# Shaping an antibody interface against a DUF3060 protein

The target is a DUF3060 domain-containing protein from Mycobacteriaceae, and the sequence shown may be a single domain of it. Its binding site spans a set of strands, their neighbouring loops and a helical stretch, mixing hydrophobic side chains with charged ones.

Target sequence: MKWTTVGAALLCFAAGMAGGLAGGAPSAHAVPGDIHVYGVHETRTLDCNGGTLFINGVNNTVHAMGNCWAVTMQGSQNTVIAETIVNDVTVYGYDQTVYYHNGDPLLFDRGRELGMTNRLQRVAA

The binder is an antibody Fv, made of a heavy and a light variable domain.

Starting design: VH: QVQLQESGPGLVKPSQTLSLTCSFSGFSLSTSNTLVGWIRQPSGKGLEWLAHIGYNDKKFYNPSLKSRLTISKDTSKNQVSLKITSVTAADTAVYFCAHGDTVRVAFEYWGQGTLVTVSS VL: DIQMTQSTSSLSASVGDRVTITCRASQSIILDLNWYQQKPGKAVKLLIYYTSLLHSGVPSRFSGSGSGTDYTLTISSLQQEDFATYFCQQSFSRPYTFGQGTKLEIK

Here is the predicted structure of the unmutated complex.
Amino acid sequence: MKWTTVGAALLCFAAGMAGGLAGGAPSAHAVPGDIHVYGVHETRTLDCNGGTLFINGVNNTVHAMGNCWAVTMQGSQNTVIAETIVNDVTVYGYDQTVYYHNGDPLLFDRGRELGMTNRLQRVAA
Amino acid sequence: QVQLQESGPGLVKPSQTLSLTCSFSGFSLSTSNTLVGWIRQPSGKGLEWLAHIGYNDKKFYNPSLKSRLTISKDTSKNQVSLKITSVTAADTAVYFCAHGDTVRVAFEYWGQGTLVTVSS
Amino acid sequence: DIQMTQSTSSLSASVGDRVTITCRASQSIILDLNWYQQKPGKAVKLLIYYTSLLHSGVPSRFSGSGSGTDYTLTISSLQQEDFATYFCQQSFSRPYTFGQGTKLEIK
């Protein structure tokens, strides 16, 4: 499996976390361990730190470091490339992509019954 | 011909552990995407989701009861079990198990239910 | 948690009537709404999933619609066997939650 997008994500990781060195301004309502990404055409690099990653937006790319307990994606055309997903992945919408290097999460492709195509798979590092 | 049947103790004293077993046929928990869950209904009240377990042993609990719930499976026996610790009168209900999958996440086929009464 | 509200707890109707049962979610659940039928002494039956998809073996007189927070179950011509309690349930966000039910009774 090819990794074609990893290098592009590095350009934006510092900007996406500018106000949030330890707990970020965009996370004013953040609960420790959970991360929410909202946006359009954004690229983020973040550490799940054992929490759940929630994405709701369009055409965002998230590089998720560390151990994610779970990934939940809404919206469309978002991409997550995760180091490790432990428990579960849930994807709504269409043209969503979740790649993970490690883990055996339970995969909930909720778009499939609506004829929507998503890609949820373990990939080589 | 999916069929599920719950079994339980009928009567449990407060502070004890309630143990329930779901025995099923017509599907296997070794099949990918398969889920088995537990739902309860107190007398004259609505339905409350308790837990799910997936074919690969991943578990999901209602957060309001999570510290008291343990779900487990025995795939070779076609059984799923639920334990609820430290029961009170509020745990008196009919307990159902149900089959579903990770795509629909609906409770497609249900057992008949088993009544559990918590009484001193 | 997402609260599911069925504003009508009991509804009277006659055989042949068109019946509509409503369900409201406390936030958008993006079509992730299921409908169930419960009769005394019988296993609960899934009728409809994903708002409008008919479960296997369910008669075509049952239909579902809705979006966002507002969802409906419709029985186009009520039959004797349709007198039961009906529950909506969302699968969008854990914990999965049910409406309190609407009991459909003979007028």
């Amino acid at each position: 499996m090819k990794w074609t997008t990893v290098g592009a994500a590095l350009l934006c990781f510092a900007a996406g976390m500018a106000g949030g060195l330890a707990g970020g301004a965009p996370s004013a309502h953040a609960v420790p361990g959970d991360i929410h990404v909202y946006g359009v055409h954004e690229t983020r690099t973040l550490d799940c730190n054992g929490g759940t990653l929630f994405i709701n937006g369009v055409n965002n790319t998230v590089h998720a470091m560390g151990n994610c307990w779970a990934v939940t994606m809404q919206g469309s055309q978002n991409t997550v490339i995760a180091e490790t997903i432990v428990n579960d992945v849930t994807v709504y919408g269409y043209d969503q992509t979740v790649y993970y290097h490690n883990g055996d999460p339970l995969l909930f492709d909720r778009g499939r019954e609506l004829g929507m195509t998503n890609r949820l798979q373990r990939v080589a590092a | 011909q999916v069929q599920l049947q719950e079994s339980g103790p009928g009567l449990v004293k407060p502070s004890q552990t309630l143990s329930l077993t779901c025995s099923f046929s017509g599907f296997s928990l070794s099949t990918s995407n398969t889920l088995v869950g537990w739902i309860r209904q107190p007398s004259g009240k609505g339905l409350e989701w308790l837990a799910h377990i997936g074919y690969n042993d991943k578990k999901f609990y209602n957060p309001s009861l999570k510290s008291r719930l343990t779900i487990s499976k025995d795939t070779s026996k076609n059984q799923v079990s639920l334990k609820i610790t430290s029961v009170t009168a509020a745990d008196t209900a009919v307990y159902f198990c149900a089959h579903g999958d990770t795509v629909r996440v609906a409770f497609e086929y249900w057992g008949q239910g088993t009544l559990v009464t918590v009484s001193s | 948690d997402i609260q599911m509200t069925q504003s009508t707890s009991s509804l009277s109707a006659s055989v042949g009537d068109r019946v509509t049962i409503t369900c409201r979610a406390s936030q958008s659940i993006i079509l992730d709404l299921n409908w169930y039928q419960q009769k005394p002494g019988k296993a609960v039956k899934l009728l409809i999933y994903y708002t409008s998809l008919l479960h296997s073996g369910v008669p075509s007189r049952f239909s579902g619609s809705g979006s966002g927070t507002d969802y409906t179950l419709t029985i186009s011509s009520l039959q004797q066997e349709d007198f039961a309690t009906y529950f909506c349930q969302q699968s969008f966000s854990r914990p999965y939650t049910f409406g309190q039910g609407t009991k459909l009774e003979i007028k």

Numbering runs sequentially along each chain and follows no antibody scheme. Binder residues are marked heavy or light, and all others belong to the target. Plausible as they may look, the structures and binding effects here are computed, not measured.

In the starting model, heavy CDR-H1 and CDR-H2 gather around target L106 and F108, while CDR-H3 runs from there toward target R110 and E113. The light chain also reaches R110 and E113, along with target Q74, D88, Y92 and L114. Each mutant is made from, and compared with, the current lead, meaning the best design so far.

## Heavy-chain loops around target L106 and F108

Is the heavy V105T mutant predicted to bind more poorly than the starting design, or not?

Result: Yes, predicted binding is weaker, and the starting design remains the current lead. Heavy V105, in CDR-H3, rests against target F108 and R110. Threonine has nearly the same shape, keeps both contacts and adds a hydrogen bond to R110. The likely cost is that a hydroxyl replaces a methyl group beside an aromatic ring. A new hydrogen bond need not repay the price of taking a polar group out of water.

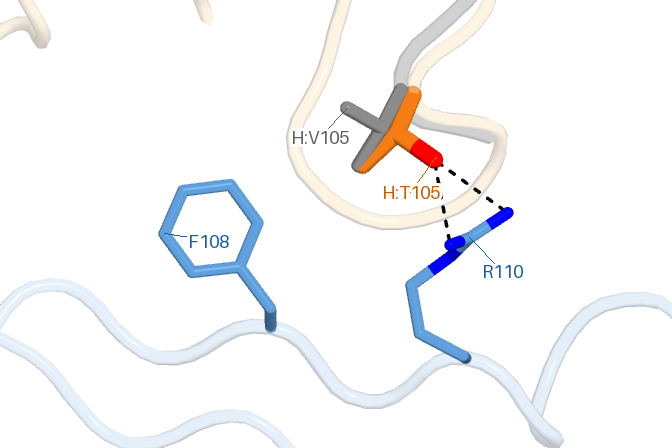
Heavy V105T beside target F108 and R110, with the old binder laid onto the new pose; close-ups show the old side chain in gray, the new one in orange and target residues in blue. Throughout, dashed lines are the polar contacts of just the one model drawn; the text goes by what most predictions agree on, which may be fewer bonds.

Does heavy L35G enhance modelled binding to the target?

Result: No, it greatly reduces modelled binding, and leucine stays. Heavy L35, in CDR-H1, lies against target F108. With glycine there, the binder cannot be placed reliably on the target. Removing the side chain probably leaves a gap beside the ring, and glycine may also loosen the backbone.

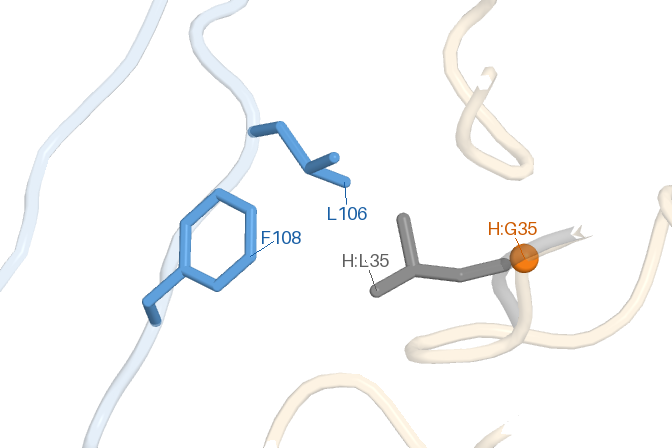
Heavy L35G near target L106 and F108, with the mutant laid onto the earlier design's pose.

Is predicted binding worse or better with heavy Y55K/T102F?

Result: Far worse in the prediction, so neither replacement is kept. Heavy Y55, in CDR-H2, touches target L106. Heavy T102, in CDR-H3, touches target L106 and F108 and hydrogen-bonds to the backbone of L107. The mutant yields no trustworthy complex. Lysine may put a charge against a hydrophobic surface, and phenylalanine may crowd a close fit, but their effects cannot be separated.

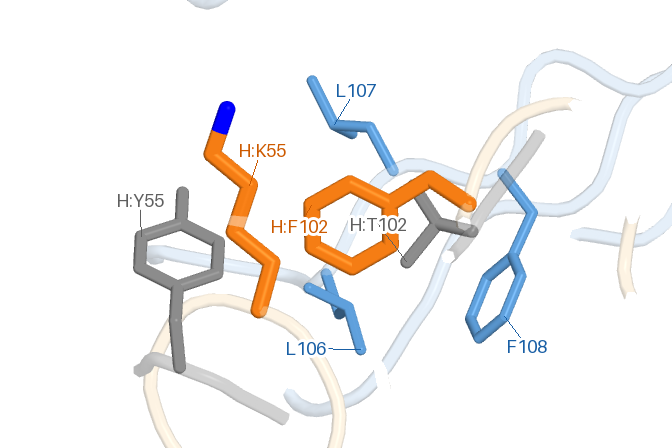
Heavy Y55K/T102F near target L106, L107 and F108, with the mutant laid onto the earlier design's pose.

## Light-chain CDR-L1 and CDR-L3

If the current lead acquires light I30L, which way is binding expected to move?

Result: Upward, by prediction, and this mutant becomes the current lead. Light I30, in CDR-L1, only grazes target Q74, whereas leucine settles against both Q74 and Y92. The two side chains are the same size, but leucine branches farther from the backbone, which seems to suit this surface. The gain comes even though the model loses the salt bridge from heavy R104 to target E113 and the hydrogen bond from the light F92 backbone to target Y92.

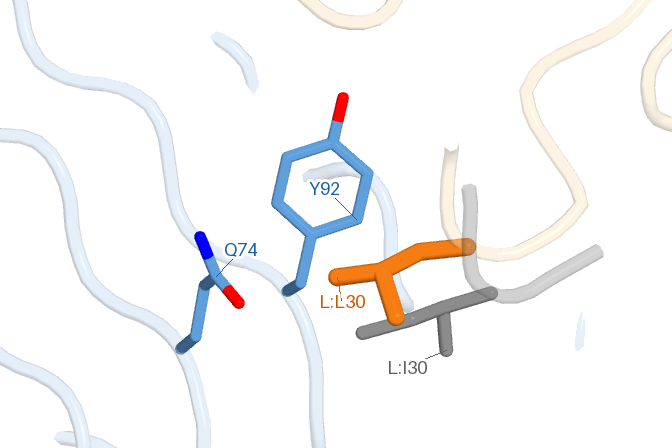
Light I30L beside target Q74 and Y92.

Does light P95L leave computed binding better or worse than that of the current lead?

Result: Better, as computed, and the replacement is carried forward. Neither proline nor leucine at this CDR-L3 position keeps a steady contact with the target, but the binder shifts on the site. Heavy N56 now touches target L106, heavy K58 touches target N87, and light R94 hydrogen-bonds to target T90. Meanwhile, heavy T102 lets go of target L106 and the L107 backbone, and the heavy R104 backbone loses its hydrogen bond to target R110. The benefit is presumably indirect, perhaps because removing proline lets the loop settle differently.

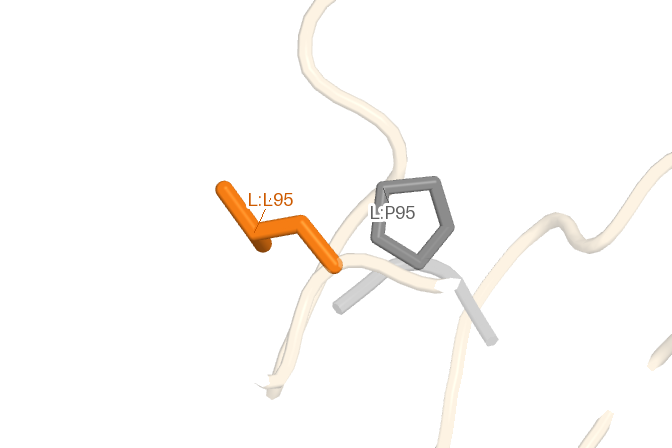
Light P95L, with no target residue near enough to be drawn.

## Contacts across the strands and helix

Is the heavy R104A mutant predicted to be a stronger binder?

Result: No, it is predicted to be far weaker, and arginine stays. In the current lead, this CDR-H3 residue only brushes target R110, and alanine does the same, so the contacts do not explain the loss. One possibility is that the positive charge matters at a distance, since heavy R104 pairs with target E113 in the starting model.

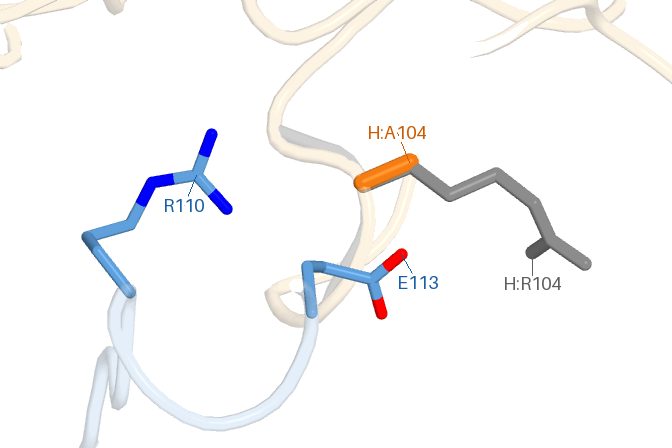
Heavy R104A with target R110 and E113.

Is the heavy K58Y/light Y50F mutant expected to bind more poorly than the current lead, or not?

Result: Yes, expected binding falls, and both replacements are dropped. Heavy K58, in CDR-H2, hydrogen-bonds to the backbone of target V86 and touches N87 and L106. Tyrosine adds contacts with target D88 and F108 but gives up that bond. In CDR-L2, light Y50F retains target R110 and L114 but loses E113 and a hydrogen bond to the R110 backbone.

The binder also shifts. Heavy L35 gains contact with target F108 and heavy T102 with target L106, while heavy F60 loses both and light R94 loses its bond to target T90. The added packing apparently fails to cover these losses, though neither replacement can be blamed alone.

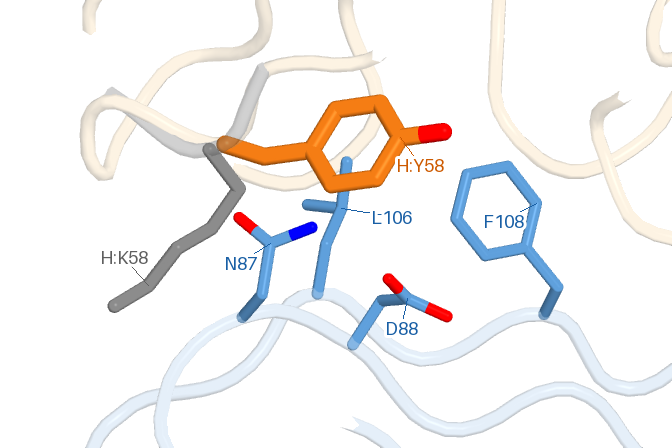
Heavy K58Y among target N87, D88, L106 and F108, with the old binder laid onto the new pose.

Does heavy T102P enhance predicted binding?

Result: No, predicted binding drops sharply, and threonine stays. Heavy T102 sits against target F108 in the current lead, while the proline mutant has no dependable bound arrangement. Proline restricts the backbone and removes its amide hydrogen, so it may distort CDR-H3 where the loop meets the target strand.

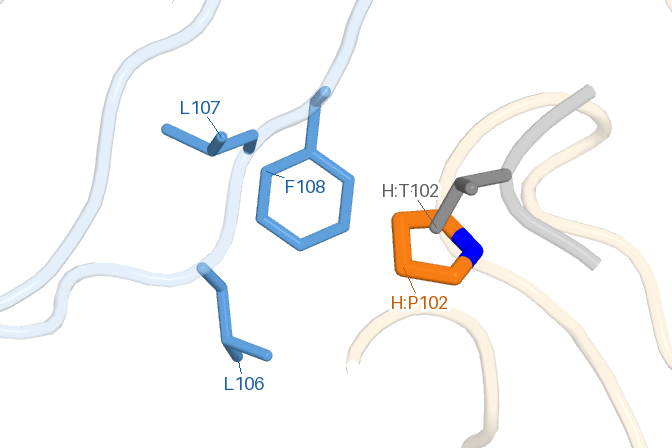
Heavy T102P with target L106, L107 and F108.

Is modelled binding worse or better with light S91K/R94M?

Result: Much worse in the model, and the current lead stands. Both positions lie in CDR-L3, where light S91 makes only glancing contact with target Y92, and light R94 hydrogen-bonds to target T90 and leans on F108. The mutant's placement is too uncertain to read contacts from. Methionine cannot replace arginine as a hydrogen-bond donor, and a long, positive lysine may fit badly near target R110. Either or both could be responsible.

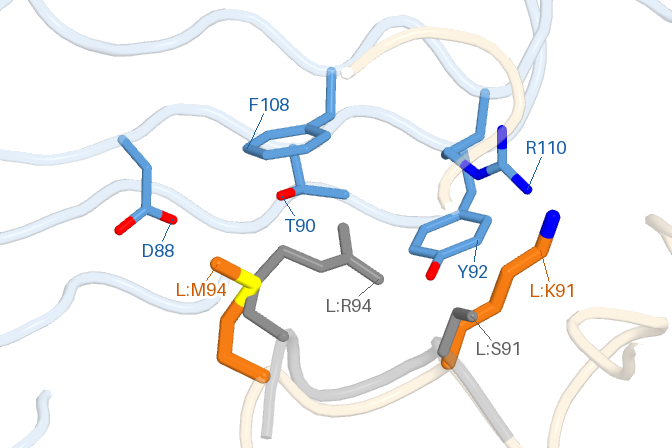
Light S91K/R94M near target D88, T90, Y92, F108 and R110, with the mutant laid onto the earlier design's pose.

## Around target R110 and E113

If the current lead takes on heavy N33G/light Y49R, which way does predicted binding move?

Result: Upward, most likely, and both replacements enter the current lead. Heavy position 33, in CDR-H1, has no steady target contact before or after. At light framework position 49, a hydrogen bond from tyrosine to target E113 becomes a salt bridge from arginine. Light L53 gains contact with target E113 as heavy V103 loses it, and heavy L35 picks up target L106. Charge pairing is an appealing explanation, but no mutant separates it from the effect of the glycine.

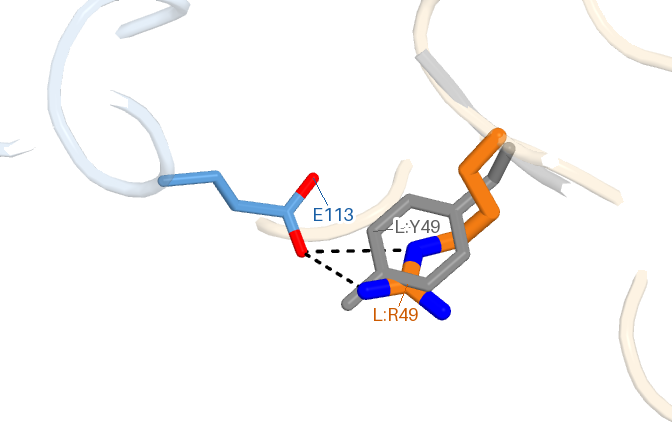
Light Y49R beside target E113.

Does light D32E leave predicted binding better or worse?

Result: Far worse, by prediction, so aspartate stays. Light D32, in CDR-L1, forms a salt bridge with target R110 and both touches and hydrogen-bonds to target Y92. Glutamate keeps the salt bridge and lies against both residues, but the hydrogen bond disappears. Elsewhere, heavy L35 loses target L106 and heavy V103 regains target E113. With the charge unchanged, the extra methylene probably puts the carboxylate where it cannot serve both partners.

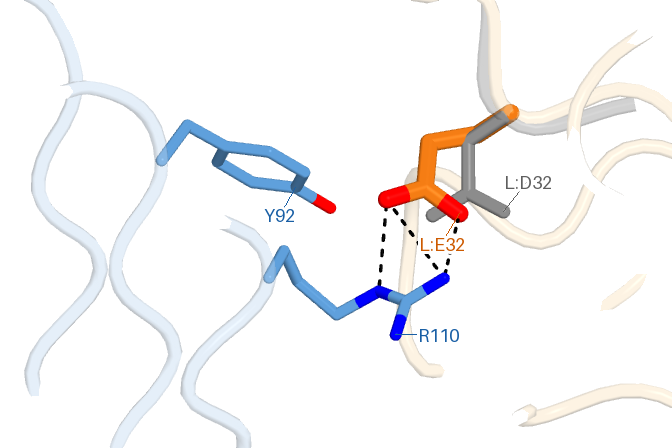
Light D32E beside target Y92 and R110, with the old binder laid onto the new pose.

Is heavy T102W/light D32Y modelled as a stronger binder?

Result: No, it is modelled as a much weaker one and is set aside. In the current lead, heavy T102 meets target F108, and light D32 links target Y92 and R110. No reliable complex emerges with the two aromatic replacements. Tyrosine removes the charge that pairs with R110, and tryptophan may be too bulky for the space beside F108, but the share of each is unknown.

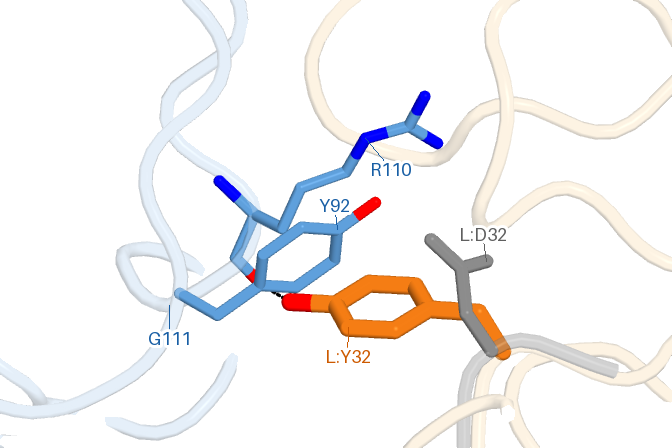
Light D32Y with target Y92, R110 and G111.

Is the heavy V103T mutant predicted to bind more poorly than the current lead, or not?

Result: No, predicted binding is comparable, and the current lead keeps valine. Heavy V103, in CDR-H3, hydrogen-bonds through its backbone to target R110 and touches R112. Threonine loses the R112 contact but preserves the bond. This position may work mainly through its backbone, which would explain why it tolerates the same replacement that is costly at heavy V105.

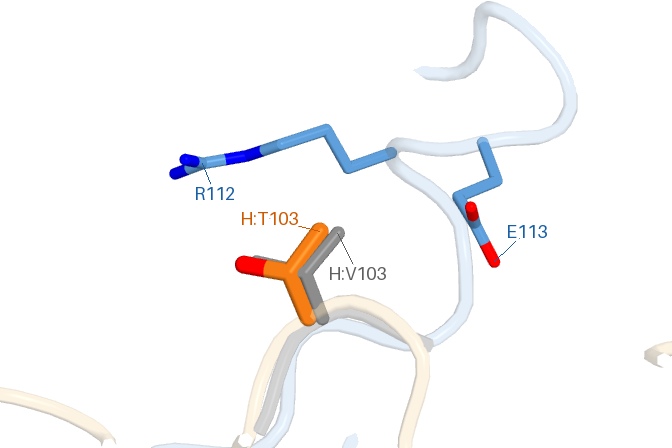
Heavy V103T beside target R112 and E113.

## Aromatic and charged contacts in both chains

Does heavy F60Y enhance computed binding?

Result: No, computed binding is about the same, and phenylalanine stays. Heavy F60, in CDR-H2, contacts target D88, L106 and F108. Tyrosine keeps L106 and hydrogen-bonds to N87 and D88, but loses F108. Heavy T102 also recovers its bond to the target L107 backbone. At this border between polar and hydrophobic surface, the new bonds seem to balance the lost packing.

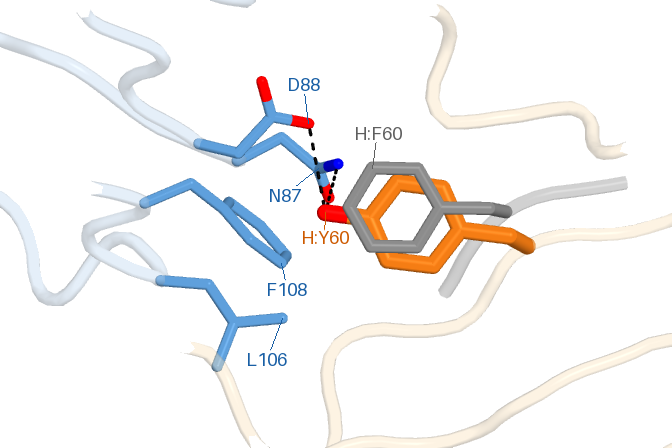
Heavy F60Y among target N87, D88, L106 and F108.

Is expected binding worse or better with heavy R104E/light F92Y?

Result: It is expected to be far worse, and neither replacement is kept. Heavy R104 touches target E113 in the current lead, so glutamate brings two negative charges together. Light F92, in CDR-L3, lies against target Q74 and Y92. As tyrosine, it hydrogen-bonds to Q74 and still touches target Y92, but its backbone bond to that residue is gone. Heavy L35 loses target L106, and heavy V103 trades target R112 for E113. Losing the positive charge is a plausible cause, in line with heavy R104A, although light F92Y is not tested alone.

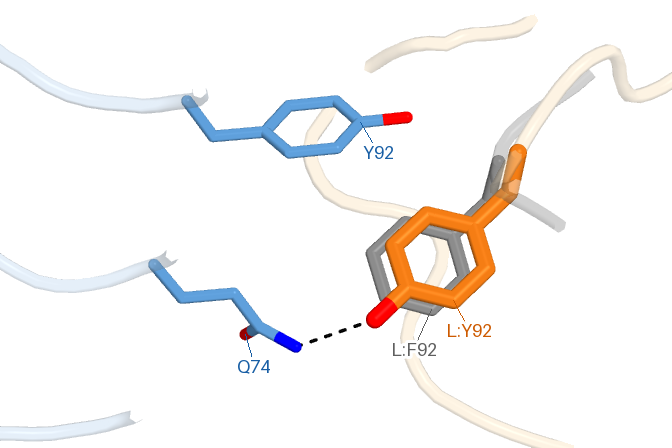
Light F92Y beside target Q74 and Y92.

If the current lead acquires heavy R104E/light D32E, which way does modelled binding move?

Result: Steeply downward in the model, and the current lead is unchanged. At heavy position 104, glutamate leaves target E113 and only skims R112. At light position 32, glutamate loses target Y92 and moves its salt bridge from R110 to R112, while still touching R110. Contacts also vanish between heavy L35 and target L106, light Y50 and target R110, and light L53 and target E113. The outcome fits the single replacements at these positions and suggests that one salt bridge cannot simply stand in for another.

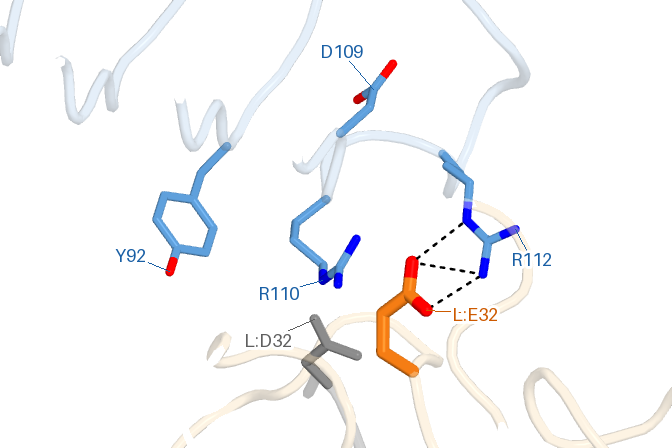
Light D32E with target Y92, D109, R110 and R112.

## The whole interface

The best design overall carries heavy N33G and light I30L/Y49R/P95L. It is predicted to bind far better than the starting design, and its interface is modelled with confidence.

Final design: VH: QVQLQESGPGLVKPSQTLSLTCSFSGFSLSTSGTLVGWIRQPSGKGLEWLAHIGYNDKKFYNPSLKSRLTISKDTSKNQVSLKITSVTAADTAVYFCAHGDTVRVAFEYWGQGTLVTVSS VL: DIQMTQSTSSLSASVGDRVTITCRASQSILLDLNWYQQKPGKAVKLLIRYTSLLHSGVPSRFSGSGSGTDYTLTISSLQQEDFATYFCQQSFSRLYTFGQGTKLEIK

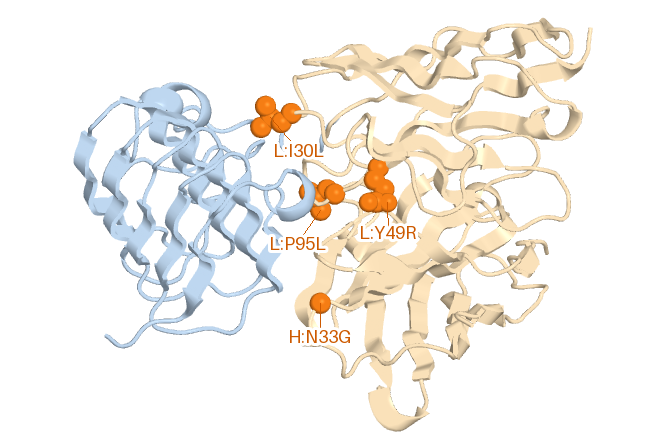
The whole final complex, with the target in pale blue, the binder in pale orange and the side chains that differ from the start as orange spheres.

Over target L106 and F108, the predictions favor close hydrophobic cover from heavy L35 and V105, alongside heavy Y55 and either phenylalanine or tyrosine at heavy position 60. Compact threonine suits heavy position 102, and heavy N56 and K58 border the patch with hydrogen bonds to the target backbone. Target Q74 and Y92 are covered by light F92 and by light L30, which fares better than isoleucine. Leucine is also preferred to proline at light position 95, apparently indirectly.

Around the charged residues, the predictions favor partners of opposite charge and suitable length. Target R110 is held by the short carboxylate of light D32, with hydrogen bonds from light Y50 and the backbone of heavy position 103, where valine or threonine serves. Target E113 is flanked by heavy R104 and light R49, the latter tested only together with heavy N33G.

The predictions argue against stripping the side chain from heavy L35 or R104, making heavy V105 polar, putting proline at heavy position 102 and lengthening light D32. Large rings at heavy position 102, an acid at heavy position 104 and the loss of hydrogen-bond donors at heavy K58, light Y50 or light R94 also look best avoided, though that evidence comes only from paired replacements.